Researcher: What surface of the bacterial protein FlgN does this minibinder cover?

FlgN: MEQFFVGFETLAKLYGSLAEANMFFYRNHEDVDNFRNLIEQRAMVIEDTEVIFSELKSKFFDKFGEENITHANLIDFIYAVVEKIPETADYAKQVTDSLRELVETNKLVEKKVGSFQEKLKTEVGKVRQTSKSLTGYRQLETYGSCFINKIK

Starting binder: MKTPEERAAERAERRRRERENGPPTAEDVEEDLREIRPDDGPPLTPEGAEEWREILAMLEAEERSEGEESDQ

A model of the two together, with the target as the first chain:
């Protein structure tokens, strides 16, 4: 019983820390090093969540003997735990609240990275467009010459 | 990172909801789980992290290209 309460509380904290890492990246200046650091930090926390999740599945199997649980994804596992142990619902809600925040902040990171990628492409395009504009400016200069001496 | 004031406000809101509606039930959890899709957006698992690593690799390549043009 207590193992599931503590396990869910710990998962909620870890998923919350992923959401916080997302927001730290989102609020800072965009650069490749900051994104790399975010990915590396997230990988460490995700590995920790996998360890805790695996431990909880093992405990659930030991208590209830349902072999299918050993292969359940997190969502199905939470369903199973709350069904068998309704008292875990409060702690499970903490997990699902943190997961929702994580999904939302993941989308913010993707948007920021997408904008950053477009800025890099635009900088290359600005160099090419500047050269094209100088060519176009020469064309306009030629056209303007056709109106010589309308001012007398 | 959330501030202590933001965390305190979240705790207060949770307690208020519990007083008005009672503690979360299995049905409340199940509703949340239907809205959370593991495949929706970037990864929640090590296997799902590949998308962001691919984006990182593209950004690294694009930054290298921009640096080379600046040098010329």
């Amino acid at each position: 019983m207590e193992q599931f309460f503590v396990g869910f509380e710990t998962l909620a904290k870890l998923y919350g820390s992923l959401a916080e890492a997302n927001m730290f990246f989102y609020r800072n200046h965009e650069d490749v090093d900051n994104f790399r650091n975010l990915i590396e930090q997230r990988a460490m926390v995700i590995e920790d969540t996998e360890v805790i999740f695996s431990e909880l599945k093992s405990k659930f199997f030991d208590k209830f003997g349902e072999e299918n649980i050993t292969h359940a994804n997190l969502i199905d596992f939470i369903y199973a735990v709350v069904e068998k142990i309704p008292e875990t619902a409060d702690y499970a809600k903490q997990v699902t609240d943190s997961l929702r925040e994580l999904v939302e902040t993941n989308k913010l990171v993707e948007k920021k990275v997408g904008s950053f990628q477009e800025k890099l492409k635009t900088e290359v395009g600005k160099v090419r467009q500047t050269s094209k504009s100088l060519t176009g400016y020469r064309q306009l200069e030629t056209y303007g010459s056709c109106f010589i001496n309308k001012i007398k | 990172m959330k501030t202590p004031e933001e965390r305190a406000a979240e705790r207060a809101e949770r307690r208020r909801r519990e007083r008005e509606n009672g503690p979360p039930t299995a049905e409340d959890v199940e509703e949340d789980l239907r809205e959370i899709r593991p495949d929706d957006g970037p990864p929640l698992t090590p296997e799902g992290a590949e998308e962001w690593r691919e984006i990182l690799a593209m950004l690294e390549a694009e930054e290298r290209s921009e640096g080379e043009e600046s040098d010329q």

Modeller: A long, helical surface with hydrophobic patches bordered by charges. Binder helix 2 lies against the target's I75, Y79 and T96, and helix 3 runs from F35 and I39 toward E123. The structures and outcomes here are all predictions, with no affinity measurements behind them.

Researcher: The first round is L56W+E62T. Binder L56 rests on target F35, R36 and I39, while E62 grazes Q117, L120 and K121.

Modeller: It scores below the starting design, which stays the parent. No reliable placement emerges, but tryptophan may be too bulky for the leucine's site.

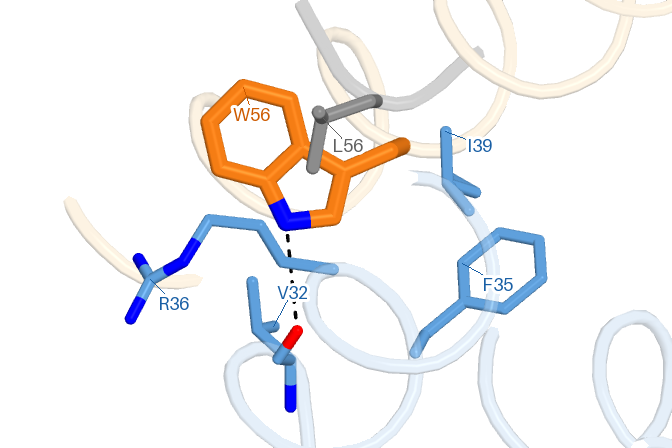
L56W beside target F35, R36 and I39, with the old side chain gray, the new one orange and target residues blue. Dashes in these pictures mark polar contacts in a single prediction; only those that persist from model to model count as bonds in the text.

Researcher: And R14F+L59Y? R14 in helix 1 touches target Q94; L59 in helix 3 meets F35, F116 and Q117.

Modeller: Far below the parent, with no dependable pose. Tyrosine might crowd that aromatic patch, though R14F could also be responsible.

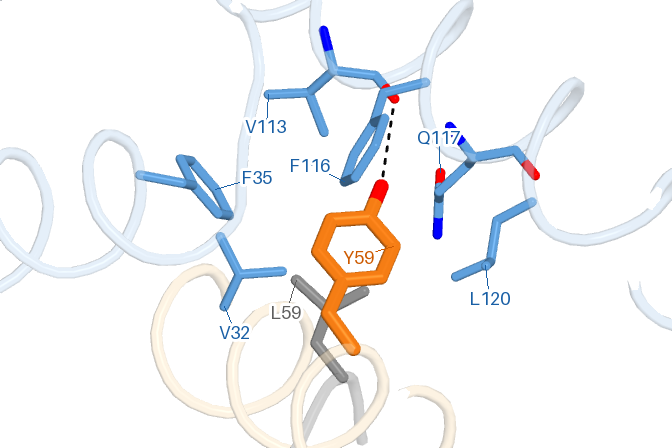
L59Y near target F35, F116 and Q117.

Researcher: What about M1N+R34I+L59V? M1 brushes target E20 and R27, R34 has no steady partner, and L59 occupies that same patch.

Modeller: This scores below the parent, its position uncertain. Valine is shorter, so leucine's shape may matter as well as its hydrophobicity.

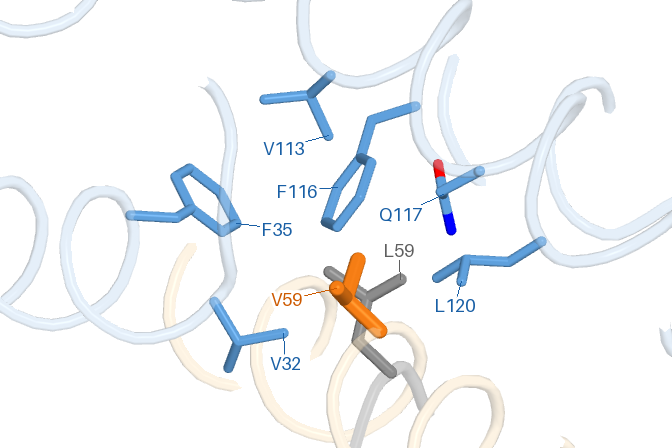
L59V near target F35, F116 and Q117.

Researcher: Take E30Y+E66L. E30 in helix 2 lies against target Y79, and E66 in helix 3 sits near the like-charged E123.

Modeller: The pair scores above the parent and replaces it. Y30 keeps Y79 and adds V82, while L66 nestles against E123 and V124. Relieved repulsion and more buried nonpolar surface probably help, though the mutations' shares are unknown.

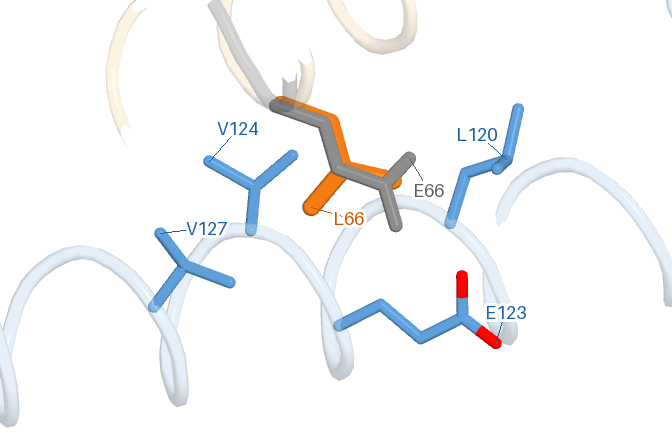
E66L beside target E123 and V124.

Researcher: How does V29T+L33S+E62K fare? V29 touches target A89, A92 and K93; L33 touches I75, I78, Y79 and T96; E62 now leans on L120 and K121.

Modeller: It falls far below the parent, without a trustworthy pose. Hydroxyl groups likely suit helix 2's hydrophobic contacts poorly, and K62 might repel target K121.

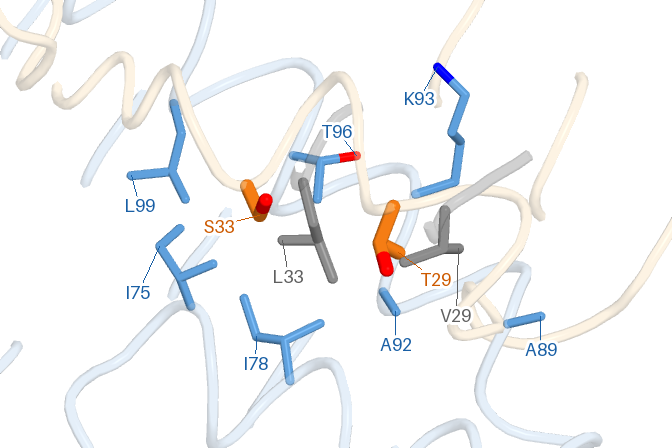
L33S and V29T overlaid on the parent's pose, near target I75, I78 and A92.

Researcher: Consider E35K+L66F+E69Y. Binder E35 forms a salt bridge with target R100, L66 touches E123 and V124, and E69 meets V127 and pairs with R128.

Modeller: The score is below the parent's. F66 adds V127 and Y69 adds S131, but both salt bridges go and K35 faces the positive R100. The electrostatic cost plausibly outweighs the extra packing.

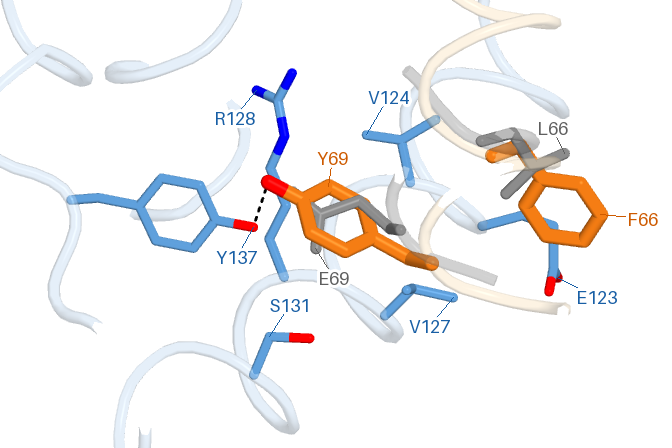
E69Y and L66F near target V124, V127, R128 and S131.

Researcher: And P24M+D28Y+V29M+E62T? P24, in a loop, touches target D90 and K93, and D28 touches K93. V29 sits by A89, A92 and K93, and E62 by L120 and K121.

Modeller: Far below the parent, and the docking is unresolved. Larger side chains may crowd the area around K93, but no mutation is isolated.

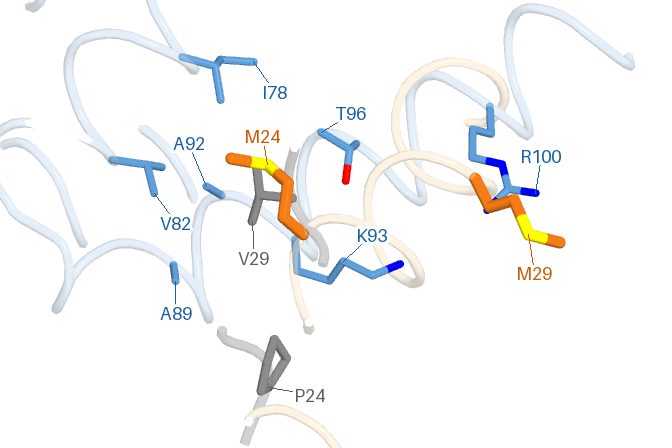
V29M and P24M overlaid on the parent's pose, near target A89, A92 and K93.

Researcher: What of E18F+Y30L+L33A+W52Y? E18 is near the target's acidic D90, Y30 covers Y79 and V82, and L33 covers the I75 patch. W52 in helix 3 spans F35, L38, I39, R42, N106 and V109, and hydrogen-bonds to E110.

Modeller: It lands far below the parent, with no convincing placement. Shrinking side chains on both contact helices probably removes too much buried surface.

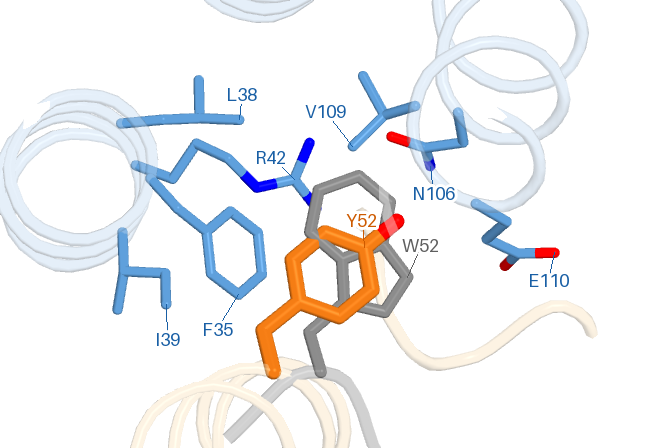
W52Y among target F35, I39, R42 and E110.

Researcher: Then L33A+D40R+P42S+L66Q. L33 touches target I75, I78, Y79 and T96, and L66 touches E123 and V124. In the central loop, D40 skims V103 and K107, and P42 skims N106.

Modeller: This one scores below the parent, and the pose shifts. R40 gains a salt bridge to E110 and a backbone hydrogen bond with N106, while S42 remains peripheral. A33 keeps only I75 and Q66 only V124, so the polar gains apparently fail to repay the lost packing.

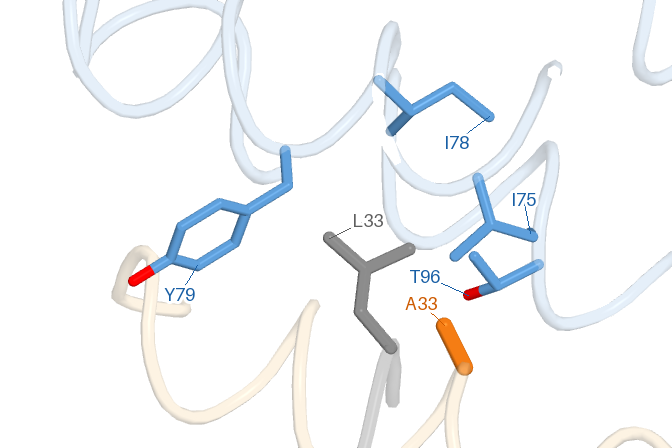
L33A near target I75, I78, Y79 and T96.

Researcher: How about P42S+L44I+S65Y? P42 hardly reaches target N106, its loop neighbour L44 touches Y15, L99 and L102, and S65 in helix 3 touches V124.

Modeller: It scores above the parent and is carried forward. Y65 stretches across V124, V127 and R128, although binder E69 loses its bridge to R128. S42 has no steady partner, I44 keeps only L102, and binder P43 gains a backbone hydrogen bond to R42. The tyrosine's broad face is a plausible contributor, but the loop changes too.

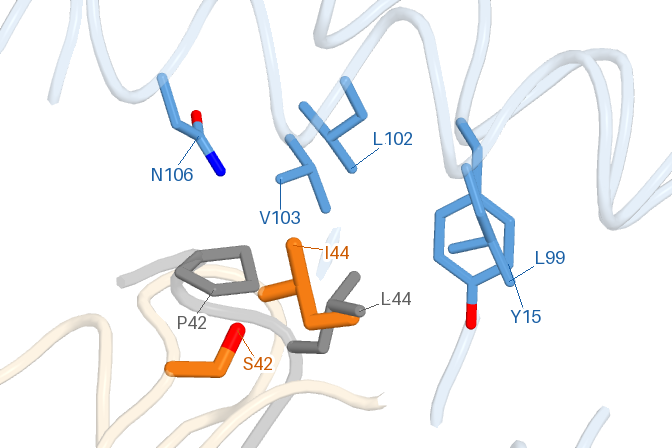
L44I and P42S near target Y15, L99, L102 and N106.

Researcher: And W52Y+E60F? W52 sits among target F35, I39, R42 and V109, bonded to E110, while E60 forms a salt bridge with R36.

Modeller: The score drops far below the parent's, leaving the pose in doubt. Tyrosine likely fills the tryptophan's site incompletely, and phenylalanine cannot pair with an arginine's charge as glutamate does.

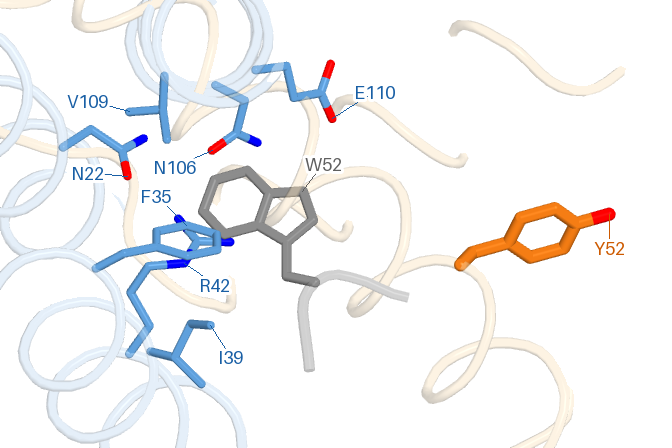
W52Y overlaid on the parent's pose, near target F35, I39, R42 and E110.

Researcher: What happens with M1Y+E18L+T25I? M1 and E18 have no steady contact at this stage, and T25 just grazes target A89.

Modeller: It scores far below the parent and finds no settled pose. The contacts don't explain why.

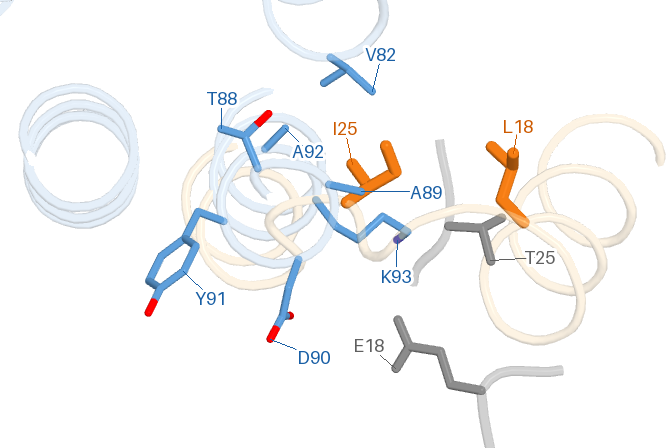
T25I and E18L overlaid on the parent's pose, near target A89, D90 and K93.

Researcher: Take R11Y+E18Y+L56E+E69W. R11 and E18 lack steady partners, L56 rests on target F35, R36 and I39, and E69 touches V127.

Modeller: Far below the parent, with no reliable complex. A charge against F35 and I39 is probably costly, though the other mutations may contribute.

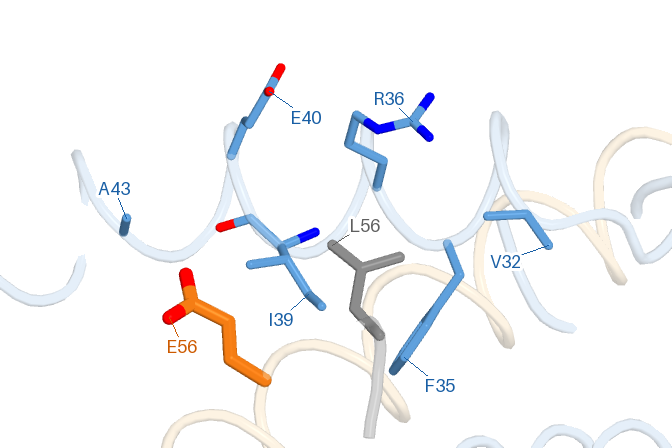
L56E overlaid on the parent's pose, near target F35, R36 and I39.

Researcher: And P23K+P24Y+R37L+D40G, all in loops? P23 and D40 make no steady contact, P24 touches target D90 and K93, and R37 touches I75 and pairs with D76.

Modeller: This scores far above the parent and takes its place. The pose shifts: Y24 lies on A89 and K93, L37 keeps I75, and binder A26 reaches Y79, V82 and E83. K23 stays free, while G40 makes backbone hydrogen bonds with the backbone of L74 and I75. Glycine's flexibility may let the loop settle there, but the gain belongs to the whole set.

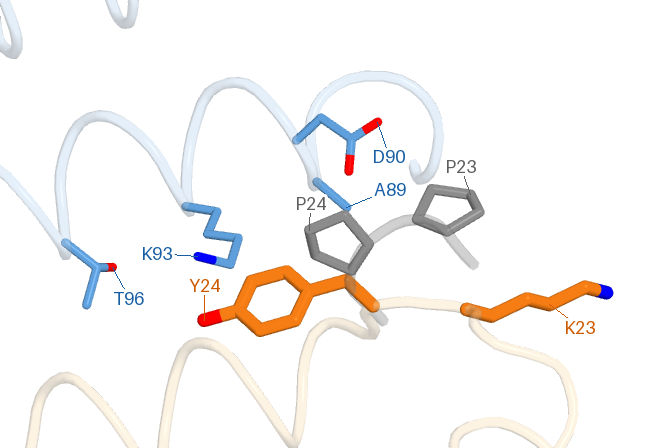
P24Y and P23K near target A89, D90 and K93.

Researcher: Consider L33E+L37F+L59E+E63L. L33 touches target I75, I78 and T96, and L37 touches I75. L59 meets F35, F116, Q117 and L120, and E63 meets V32.

Modeller: The result is far below the parent. E33 keeps only I75, and E59 loses F35 and Q117. L63 adds L120, F37 moves to V103, and G40's backbone bonds disappear. Carboxylates likely fit both hydrophobic patches badly.

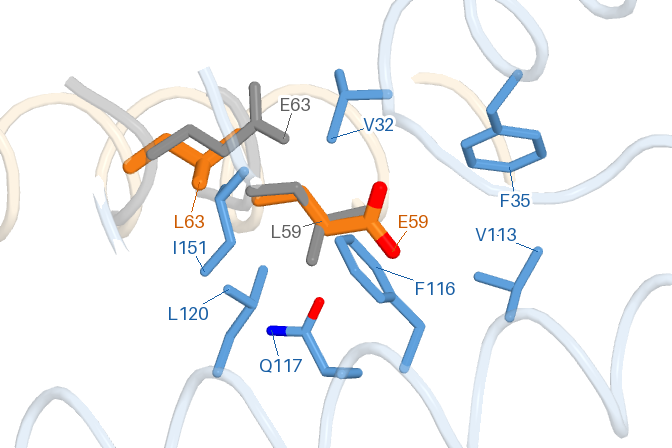
L59E and E63L near target V32, F35, F116 and L120.

Researcher: What about R34A+I36Y+P43I+L66M? R34 now touches target I75; I36 touches L99 and R100; P43 touches L99, L102 and V103; L66 touches E123, V124 and V127.

Modeller: It scores far below the parent. M66 keeps the same partners, and Y36 trades L99 for V103 and a hydrogen bond to E104. A34 loses contact, I43 only brushes N106, and G40's backbone bonds are lost, suggesting a dislodged loop.

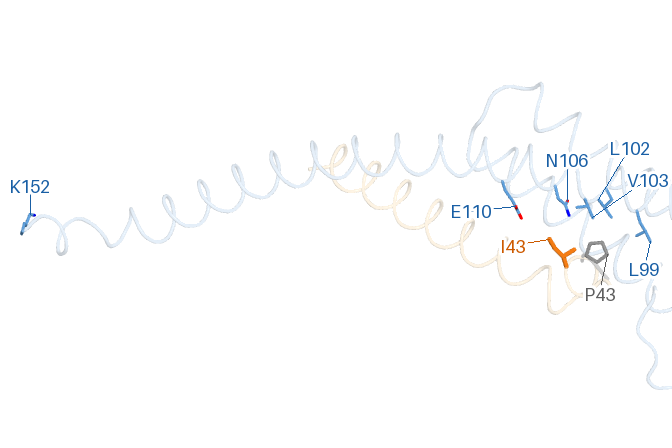
P43I near target L99, L102, V103 and N106.

Researcher: And A26I+L37R+L59A? A26 in helix 2 touches target Y79, V82 and E83, L37 touches I75, and L59 meets F35, F116, Q117 and L120.

Modeller: Far below the parent. I26 and R37 keep the same partners, but A59 loses F35 and Q117. An underfilled patch is a likely cause, though the other mutations could matter.

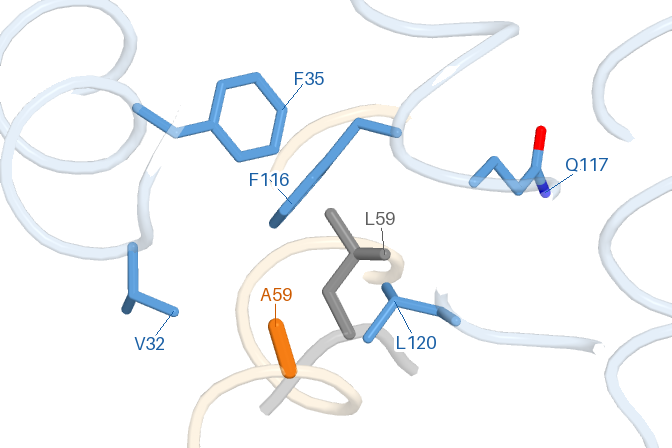
L59A near target F35, F116, Q117 and L120.

Researcher: Which design is best overall?

Modeller: The one combining E30Y+E66L, P42S+L44I+S65Y and P23K+P24Y+R37L+D40G. It scores far above the start, with a confidently predicted interface.

Its sequence: MKTPEERAAERAERRRRERENGKYTAEDVYEDLREILPDGGSPITPEGAEEWREILAMLEAEERYLGEESDQ

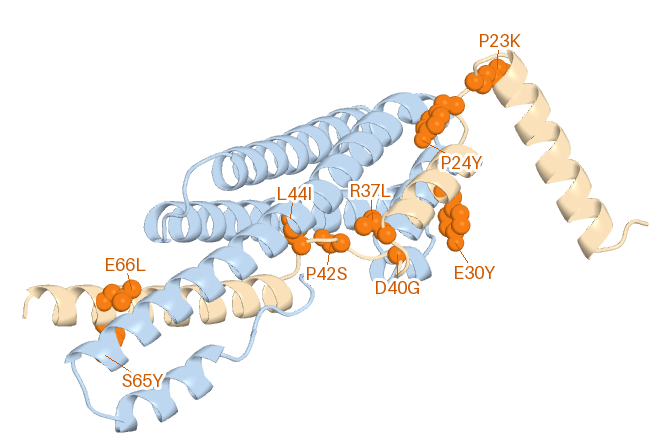
The whole final complex, with the target pale blue, the binder pale orange and side chains that differ from the start as orange spheres.

Researcher: So what does FlgN want from a binder?

Modeller: The predictions favor well-fitted hydrophobic side chains along this surface: binder W52, L56 and L59 around target F35, and L33 and L37 against I75. In the central loop, they favor P43 and I44 beside target L102, with G40 bonding backbone to backbone. At the edges, they favor Y24 over A89, Y30 over Y79, Y65 and L66 around V124, and an acidic E60 facing R36.

Avoid shrinking or charging binder L33, resizing or charging L56 and L59, replacing W52 with tyrosine, and setting like charges opposite each other. Since every round combines mutations, these preferences remain inferences.